A minibinder against a Bacillales nucleotidyltransferase domain protein

The target was a polymerase beta nucleotidyltransferase domain-containing protein from Bacillales: MEHYSAGRDAILSSLKEVVTQELDSRHVRVYLFGSWAKGTEKQSSDIDLAIETERDLDASAWNRLLEAIEESTVPYHVDVVDLQSADPAFTRQVKREGLVWKDFTNV

The starting design was a helical minibinder of 89 residues: MRRYRRYFRNPRFFRAYRYLRRYRGSGNAREDFRVFMRAIRELLQAEMPNALELYLEILDIYLRDRERFLRESRRIKRRILRLFERAMQ

Predicted complex (target, then binder):
């Protein structure tokens, strides 16, 4: 139990650092949502991230983010959702239940 | 009781097993670790007991001492393969 909790926190912290570093200069908000945000995840659960943008991320920025996650030490699949392309009900659920990992850059 | 055996007909699961079984190592700790991590990811997806424990042990070795990780990589590969084989028995 202690090993799982410490391992879980280390994995989430590592992922958060990777994502926030890649998106540091961008006007985006990042949420952790789904089972990992609620603490109900199973070993098979994907880590669910959502990106809220004010300005679209270009294809290069998306690719760099996905590559950085793939090159990390995170052993779970990470599903990254673009909230600009999501339906409103899903977006409301993410904002209600999600944890903010990165907020919009101060402009 | 046989519900967990359905995971073992997943093409991704068998592909990961076969790839790792054939993998000879690159001599590069980062590349070898990525291969092992991708394999363990499939064991996690299959809900295999002890998959996370094994991953954390391997990660600790890799982060602490990459030379030791390389020296032990064949032993590490065998441990991962045994977990696959247990799932497929």

The site centred on a target loop running from S72 to H77. It was flanked by the acidic helix residues E70 and E71, a second loop bearing Q43, S44 and D46, and an N-terminal stretch around G7. The binder met this surface mainly with its second and third helices and the loop between them. All structures and outcomes were computed rather than measured, with each effect judged by comparing predicted interfaces.

Trial 1 made the change R41F in the binder's second helix. The arginine had formed a salt bridge with target E70, hydrogen bonded to the backbone of V74 and P75, and lain against P75, Y76 and H77. The variant scored far below the starting design and could not be placed reliably on the target. Phenylalanine offers neither a charge nor side-chain hydrogen bond donors, which probably accounted for the loss.

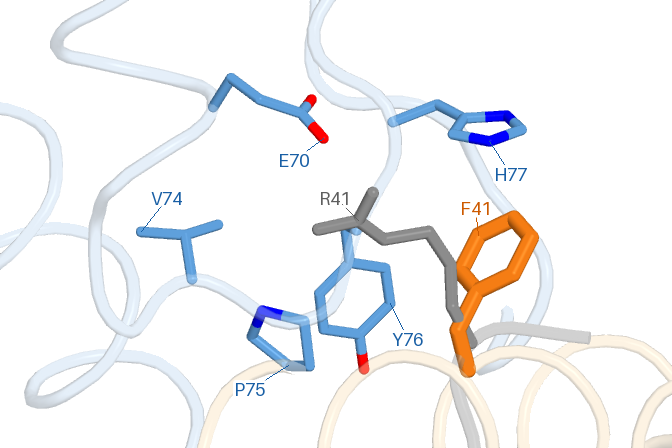
R41F near target E70 and V74 to H77, with the old side chain in gray, the new one in orange and target residues in blue. Only one of the repeated predictions is pictured each time, with dashes for its possible hydrogen bonds; only those that persist from model to model count as bonds in the text.

Trial 2 introduced Q45R one turn further along, where the glutamine had hydrogen bonded to the backbone of target S44 and rested on H77. The modelled interaction got weaker. The arginine stayed against target H77 and replaced the backbone bond with a salt bridge to D46, a reasonable-looking exchange that did not explain the decline.

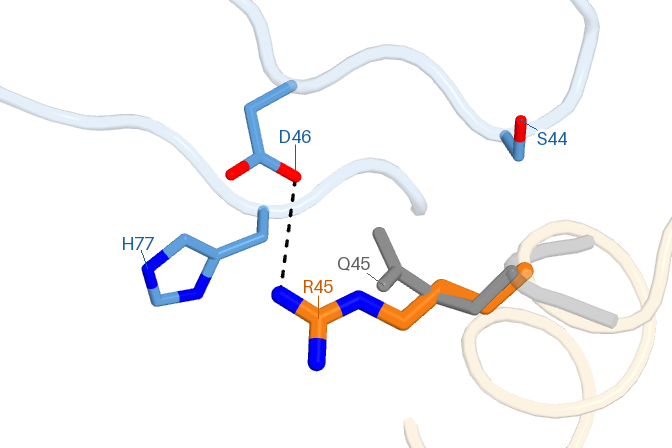
Q45R beside target S44, D46 and H77.

Trial 3 replaced the same glutamine, next to target S44 and H77, with an acid, Q45E. This was predicted to diminish binding. The glutamate touched and hydrogen bonded to target H77 but sat close to the negative D46. Repulsion may have contributed, although both charges had now fared poorly, and both variants had lost the backbone bond to target S44.

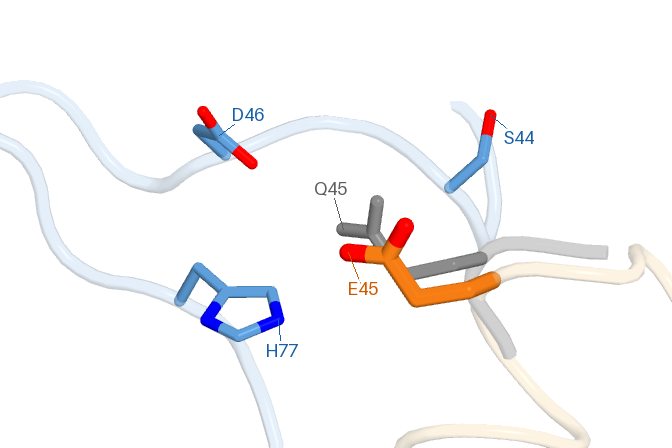
Q45E beside target S44, D46 and H77.

Trial 4 combined R41L/L44Y/E47S. Binder R41 had linked target E70 to the central loop, L44 had nestled against target Q43, P75 and Y76, and E47, in the binder's loop, had touched target Q43 and hydrogen bonded to S44. The modelled interaction became far weaker, and no dependable arrangement of the chains emerged. Losing the arginine was a plausible cause, but the three effects could not be separated.

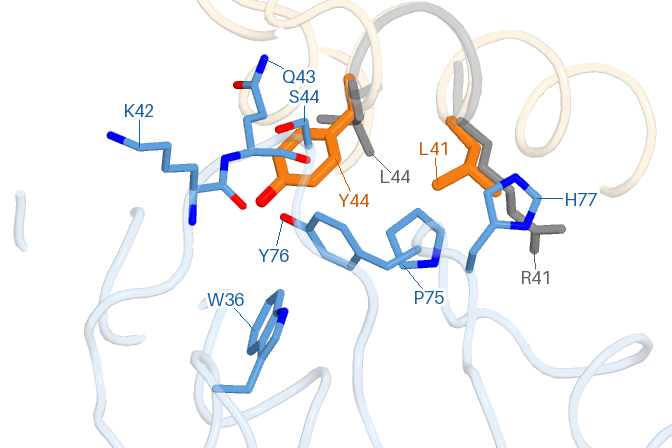
R41L and L44Y laid onto the earlier design's pose, near target Q43, S44, P75, Y76 and H77.

Trial 5 tested R30K/L44V/E47S. Binder R30, in the second helix, had paired with target E71, while L44 and E47 made their contacts around target Q43. The design scored far below the start, and its position on the target was uncertain. Keeping binder R41 was evidently not enough, perhaps because the shorter side chains no longer reached their partners.

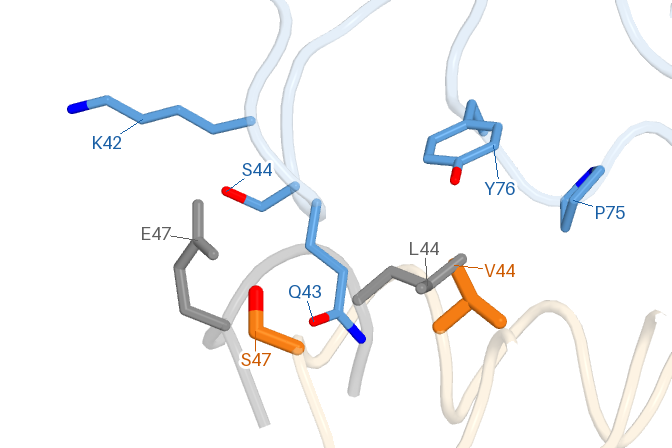
L44V and E47S near target K42, Q43, S44, P75 and Y76.

Trial 6 applied R41L alone, removing the arginine that joined target E70 to the backbone of V74 and P75. It was predicted to diminish binding greatly, and gave no trustworthy complex. This change was thus sufficient for a loss like that in trial 4. Neither an aromatic nor an aliphatic replacement had served, suggesting that the position depended on arginine's charge and hydrogen bonds.

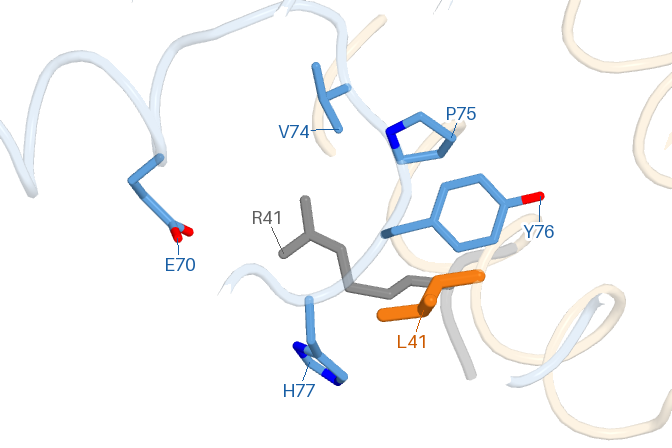
R41L near target E70, V74, P75, Y76 and H77.

Trial 7 made M37L in the second helix, where methionine had lain against target T73 and P75. The variant scored above the start and became the best design so far. Leucine touched the same two residues, while binder Y55 gained contact with target I11 and binder R12 lost a hydrogen bond to target H77. Being less flexible than methionine, leucine may have filled the space at a smaller cost in freedom of motion.

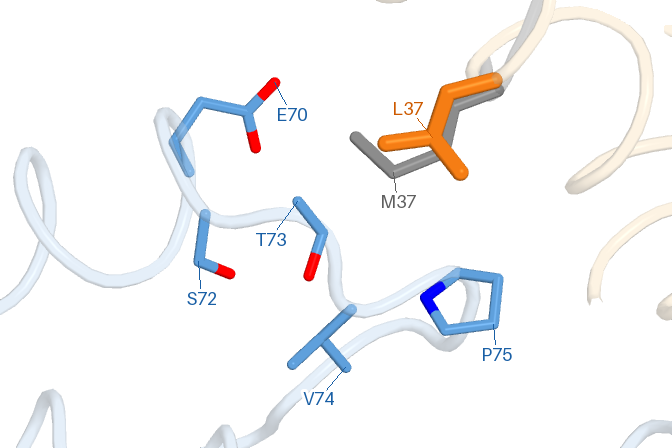
M37L near target E70, S72, T73, V74 and P75.

Trial 8 added Q45R to the design carrying M37L, in which the glutamine only grazed target S44 and H77. Predicted binding was essentially unchanged. The arginine formed a salt bridge with target D46 and both touched and hydrogen bonded to H77. It may have cost less than in trial 2 because the glutamine now had little to give up.

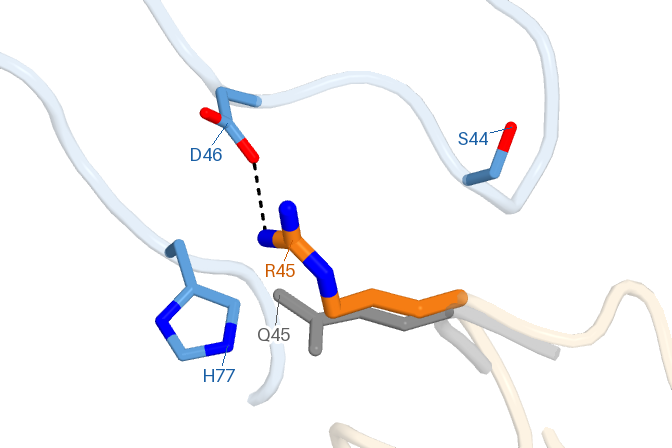
Q45R with target S44, D46 and H77.

Trial 9 introduced L52F in the third helix, where leucine had contacted only target Y4. The modelled interaction got stronger, and the change was carried forward with M37L. Phenylalanine kept target Y4 and also reached G7, I11 and Y76. A glycine leaves room on a helix surface, and the larger ring probably used that room to cover more of this nonpolar patch.

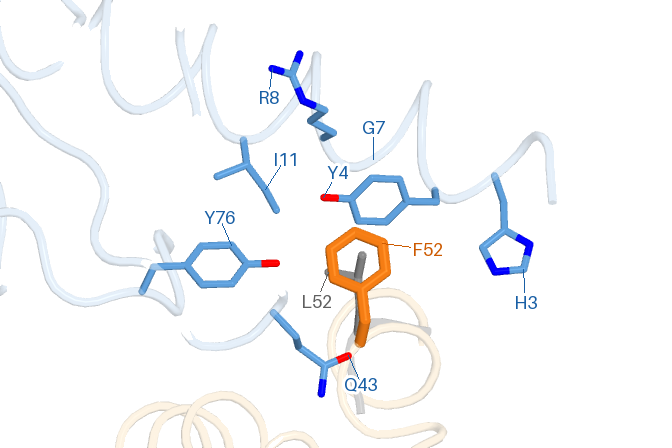
L52F among target Y4, G7, I11 and Y76.

Trial 10 combined R30K/E53D/L59F. Binder R30 had formed a salt bridge with target E71, and in the third helix E53 had brushed target H3 while L59 leaned on target T73. Together the changes were predicted to diminish binding. The lysine found no lasting partner, the aspartate hydrogen bonded to target H3, and the phenylalanine stayed on T73. The lost salt bridge was one possible cause, though it was not isolated.

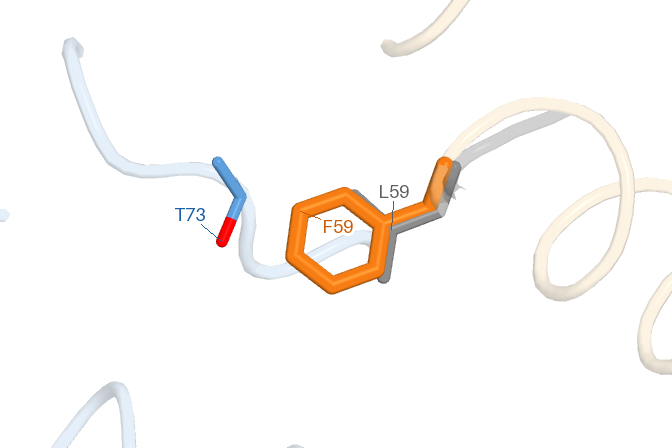
L59F beside target T73.

Trial 11 tested L37K/E47G/F52Y. Binder L37 had covered target T73, V74 and P75, E47 had hydrogen bonded to target S44, and F52 had occupied the patch around target G7. The result scored far below the best design so far. Lysine reached the backbone of target E70 and S72 but kept only P75 of its packing partners, and glycine made almost no contact. Tyrosine preserved the ring's contacts and added a bond to the backbone of target G7. Binder R41 also moved a backbone bond from target V74 to P75. The new polar contacts apparently could not repay what was lost.

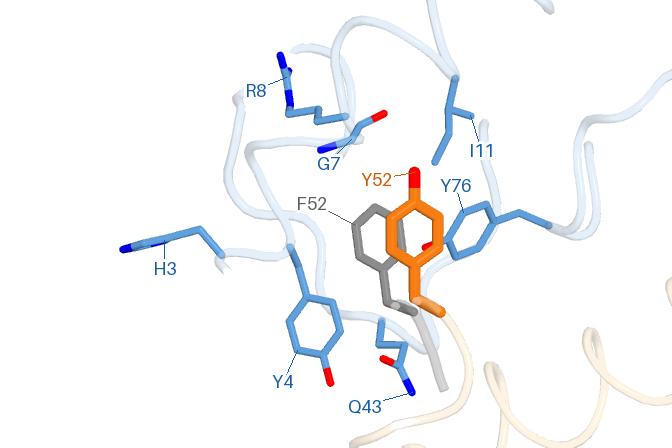
F52Y among target Y4, G7, I11 and Y76.

Trial 12 made L44Q/F52W/Y55Q. Binder L44 and F52 had both touched target Y76, while Y55, in the third helix, had rested on target I11 and P75 and hydrogen bonded to the backbone of T73. The modelled interaction got much weaker, leaving no reliable structure to inspect. Two glutamines may have removed too much nonpolar surface around target P75, or tryptophan may have been too bulky.

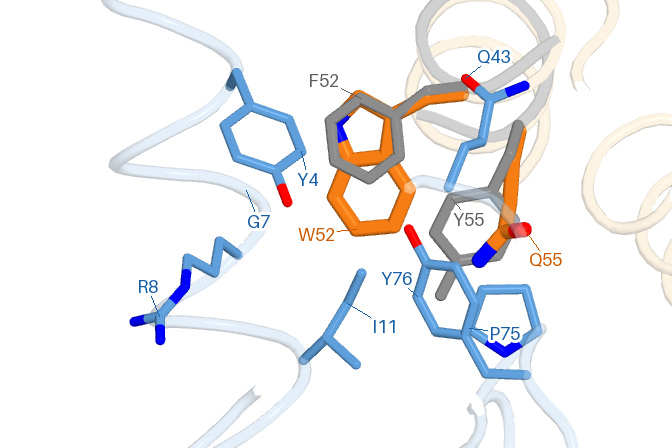
F52W and Y55Q laid onto the earlier design's pose, near target Y4, G7, I11, P75 and Y76.

Trial 13 brought together F33L/Q45E/F52M. Binder F33, in the second helix, had pressed on target T73, Q45 on target H77, and F52 on the patch around target G7. A large drop in binding was predicted. Methionine retained the ring's partners, but leucine scarcely reached target T73 and glutamate lay near the like charge of D46. Binder L37 and R41 also lost contacts with the central loop. Looser packing and repulsion could both have played a part.

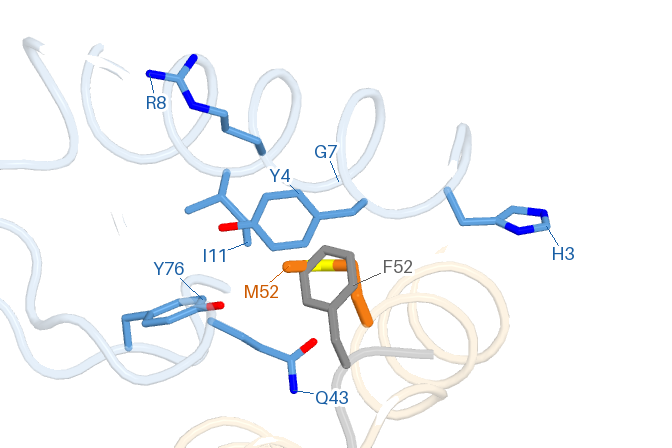
F52M among target Y4, G7, I11 and Y76.

Trial 14 combined A16Q/Q45R/E47D. Binder A16, in the first helix, had no regular target contact, Q45 had rested on target H77, and E47 had touched target Q43 and hydrogen bonded to S44. The set was predicted to boost binding, and all three changes were kept. The glutamine stayed clear of the target, the aspartate largely let go of Q43 and S44, and the arginine paired with target D46 while lying on H77. Binder R41 gained a hydrogen bond to the backbone of target E70, and binder E42 gained one to target H77. Since Q45R alone had not helped earlier designs, any benefit from it probably depended on its surroundings.

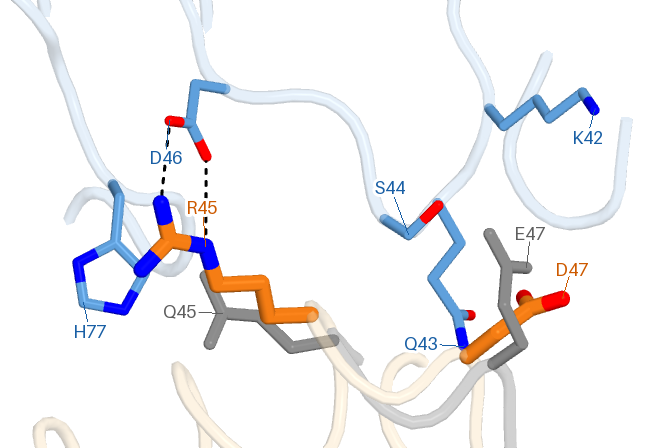
Q45R and E47D near target Q43, S44, D46 and H77.

Trial 15 tested L37V/I58V/A87V. Binder L37 had sat against target T73 and P75, whereas I58 and A87, in the third and fourth helices, had no consistent partner on the target. The variant scored far below the best design so far. Binder V37 touched only target P75, binder L59 came away from target T73, and binder R41 lost its bond to the backbone of target E70. Valine may have been too short at position 37, though effects within the binder were also possible.

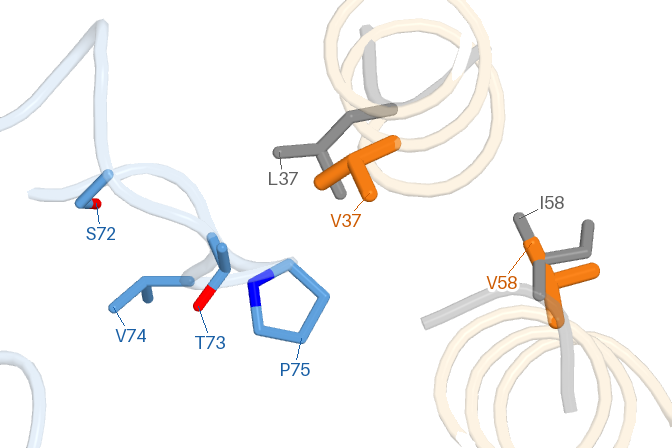
L37V and I58V with target S72, T73, V74 and P75.

Trial 16 took A87V by itself, at a position away from the interface. The modelled interaction stayed about the same. Valine made no target contact either, which pointed to L37V, I58V or both as the source of the preceding loss.

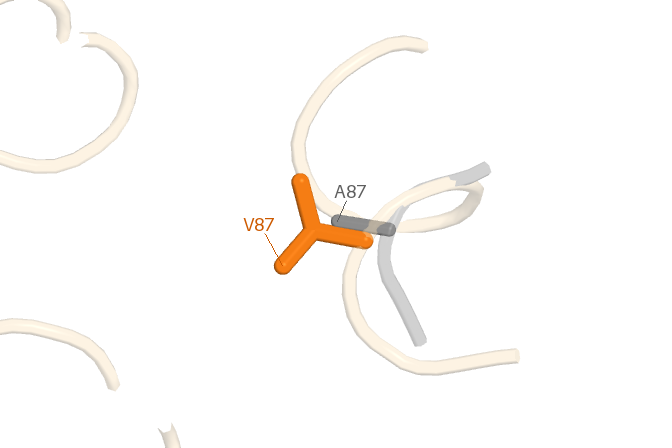
A87V, with no target residue close enough to be drawn.

Trial 17 made L37I, exchanging the leucine on target T73 and P75 for its isomer. This was predicted to diminish binding sharply. Isoleucine only skimmed target V74 and P75, and binder R41 again lost its backbone bond to target E70. Like valine, isoleucine branches next to the backbone, so shape seemed to matter here beyond size or hydrophobicity.

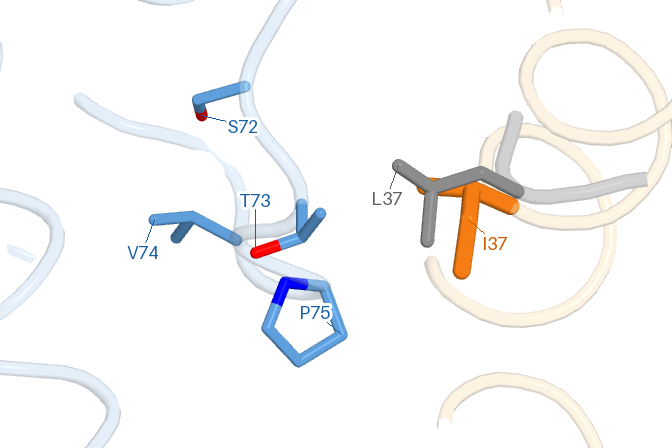
L37I near target S72, T73, V74 and P75.

Trial 18 introduced M48Y in the binder's loop, where the methionine's backbone had hydrogen bonded to target Q43. The variant scored below the best design so far. Tyrosine kept that bond and added nothing, so the contacts left the decline unexplained.

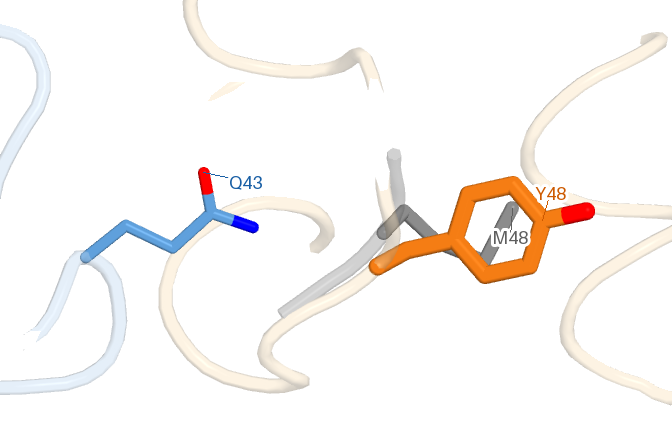
M48Y beside target Q43.

Trial 19 made F33N, replacing the ring that had lain against target T73. The modelled interaction got far weaker. Asparagine hardly reached the threonine, much like leucine in trial 13, suggesting that a large nonpolar side chain was needed to cover it.

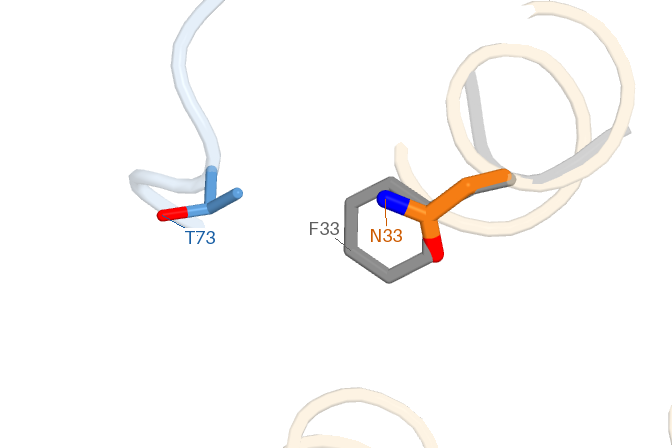
F33N beside target T73.

The best design overall came from trial 14 and carried A16Q/M37L/Q45R/E47D/L52F. It scored far above the start, and its interface was predicted with confidence.

Its sequence was: MRRYRRYFRNPRFFRQYRYLRRYRGSGNAREDFRVFLRAIRELLRADMPNAFELYLEILDIYLRDRERFLRESRRIKRRILRLFERAMQ

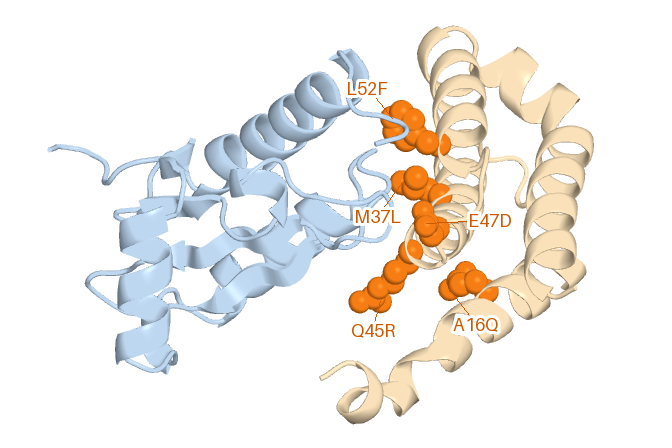
The whole final complex, with the target in pale blue, the binder in pale orange and side chains that differ from the start as orange spheres.

Against this target, the predictions favored a binder that fitted closely around the loop from T73 to H77. They favored arginine at binder position 41, to pair with target E70 and hydrogen bond to the nearby backbone. Around it they preferred leucine at 37 against target T73 and P75, phenylalanine at 33 over target T73, and phenylalanine at 52 across target G7, I11 and Y76. Binder L44, Y55 and L59 completed the packing, although they were changed only in combinations. Binder R34 and R38 met the target's E71 and E70 with positive charge but were never varied, and arginine at 45, facing target D46, was favored only alongside A16Q and E47D.

The predictions argued against hydrophobic replacements at binder position 41, branching next to the backbone at 37, a small polar residue at 33, an acid at 45 and tyrosine at 48. An added salt bridge or hydrogen bond did not by itself signal better predicted binding, and the gains traceable to single changes both came from adjusting the shape of a nonpolar side chain already at the interface.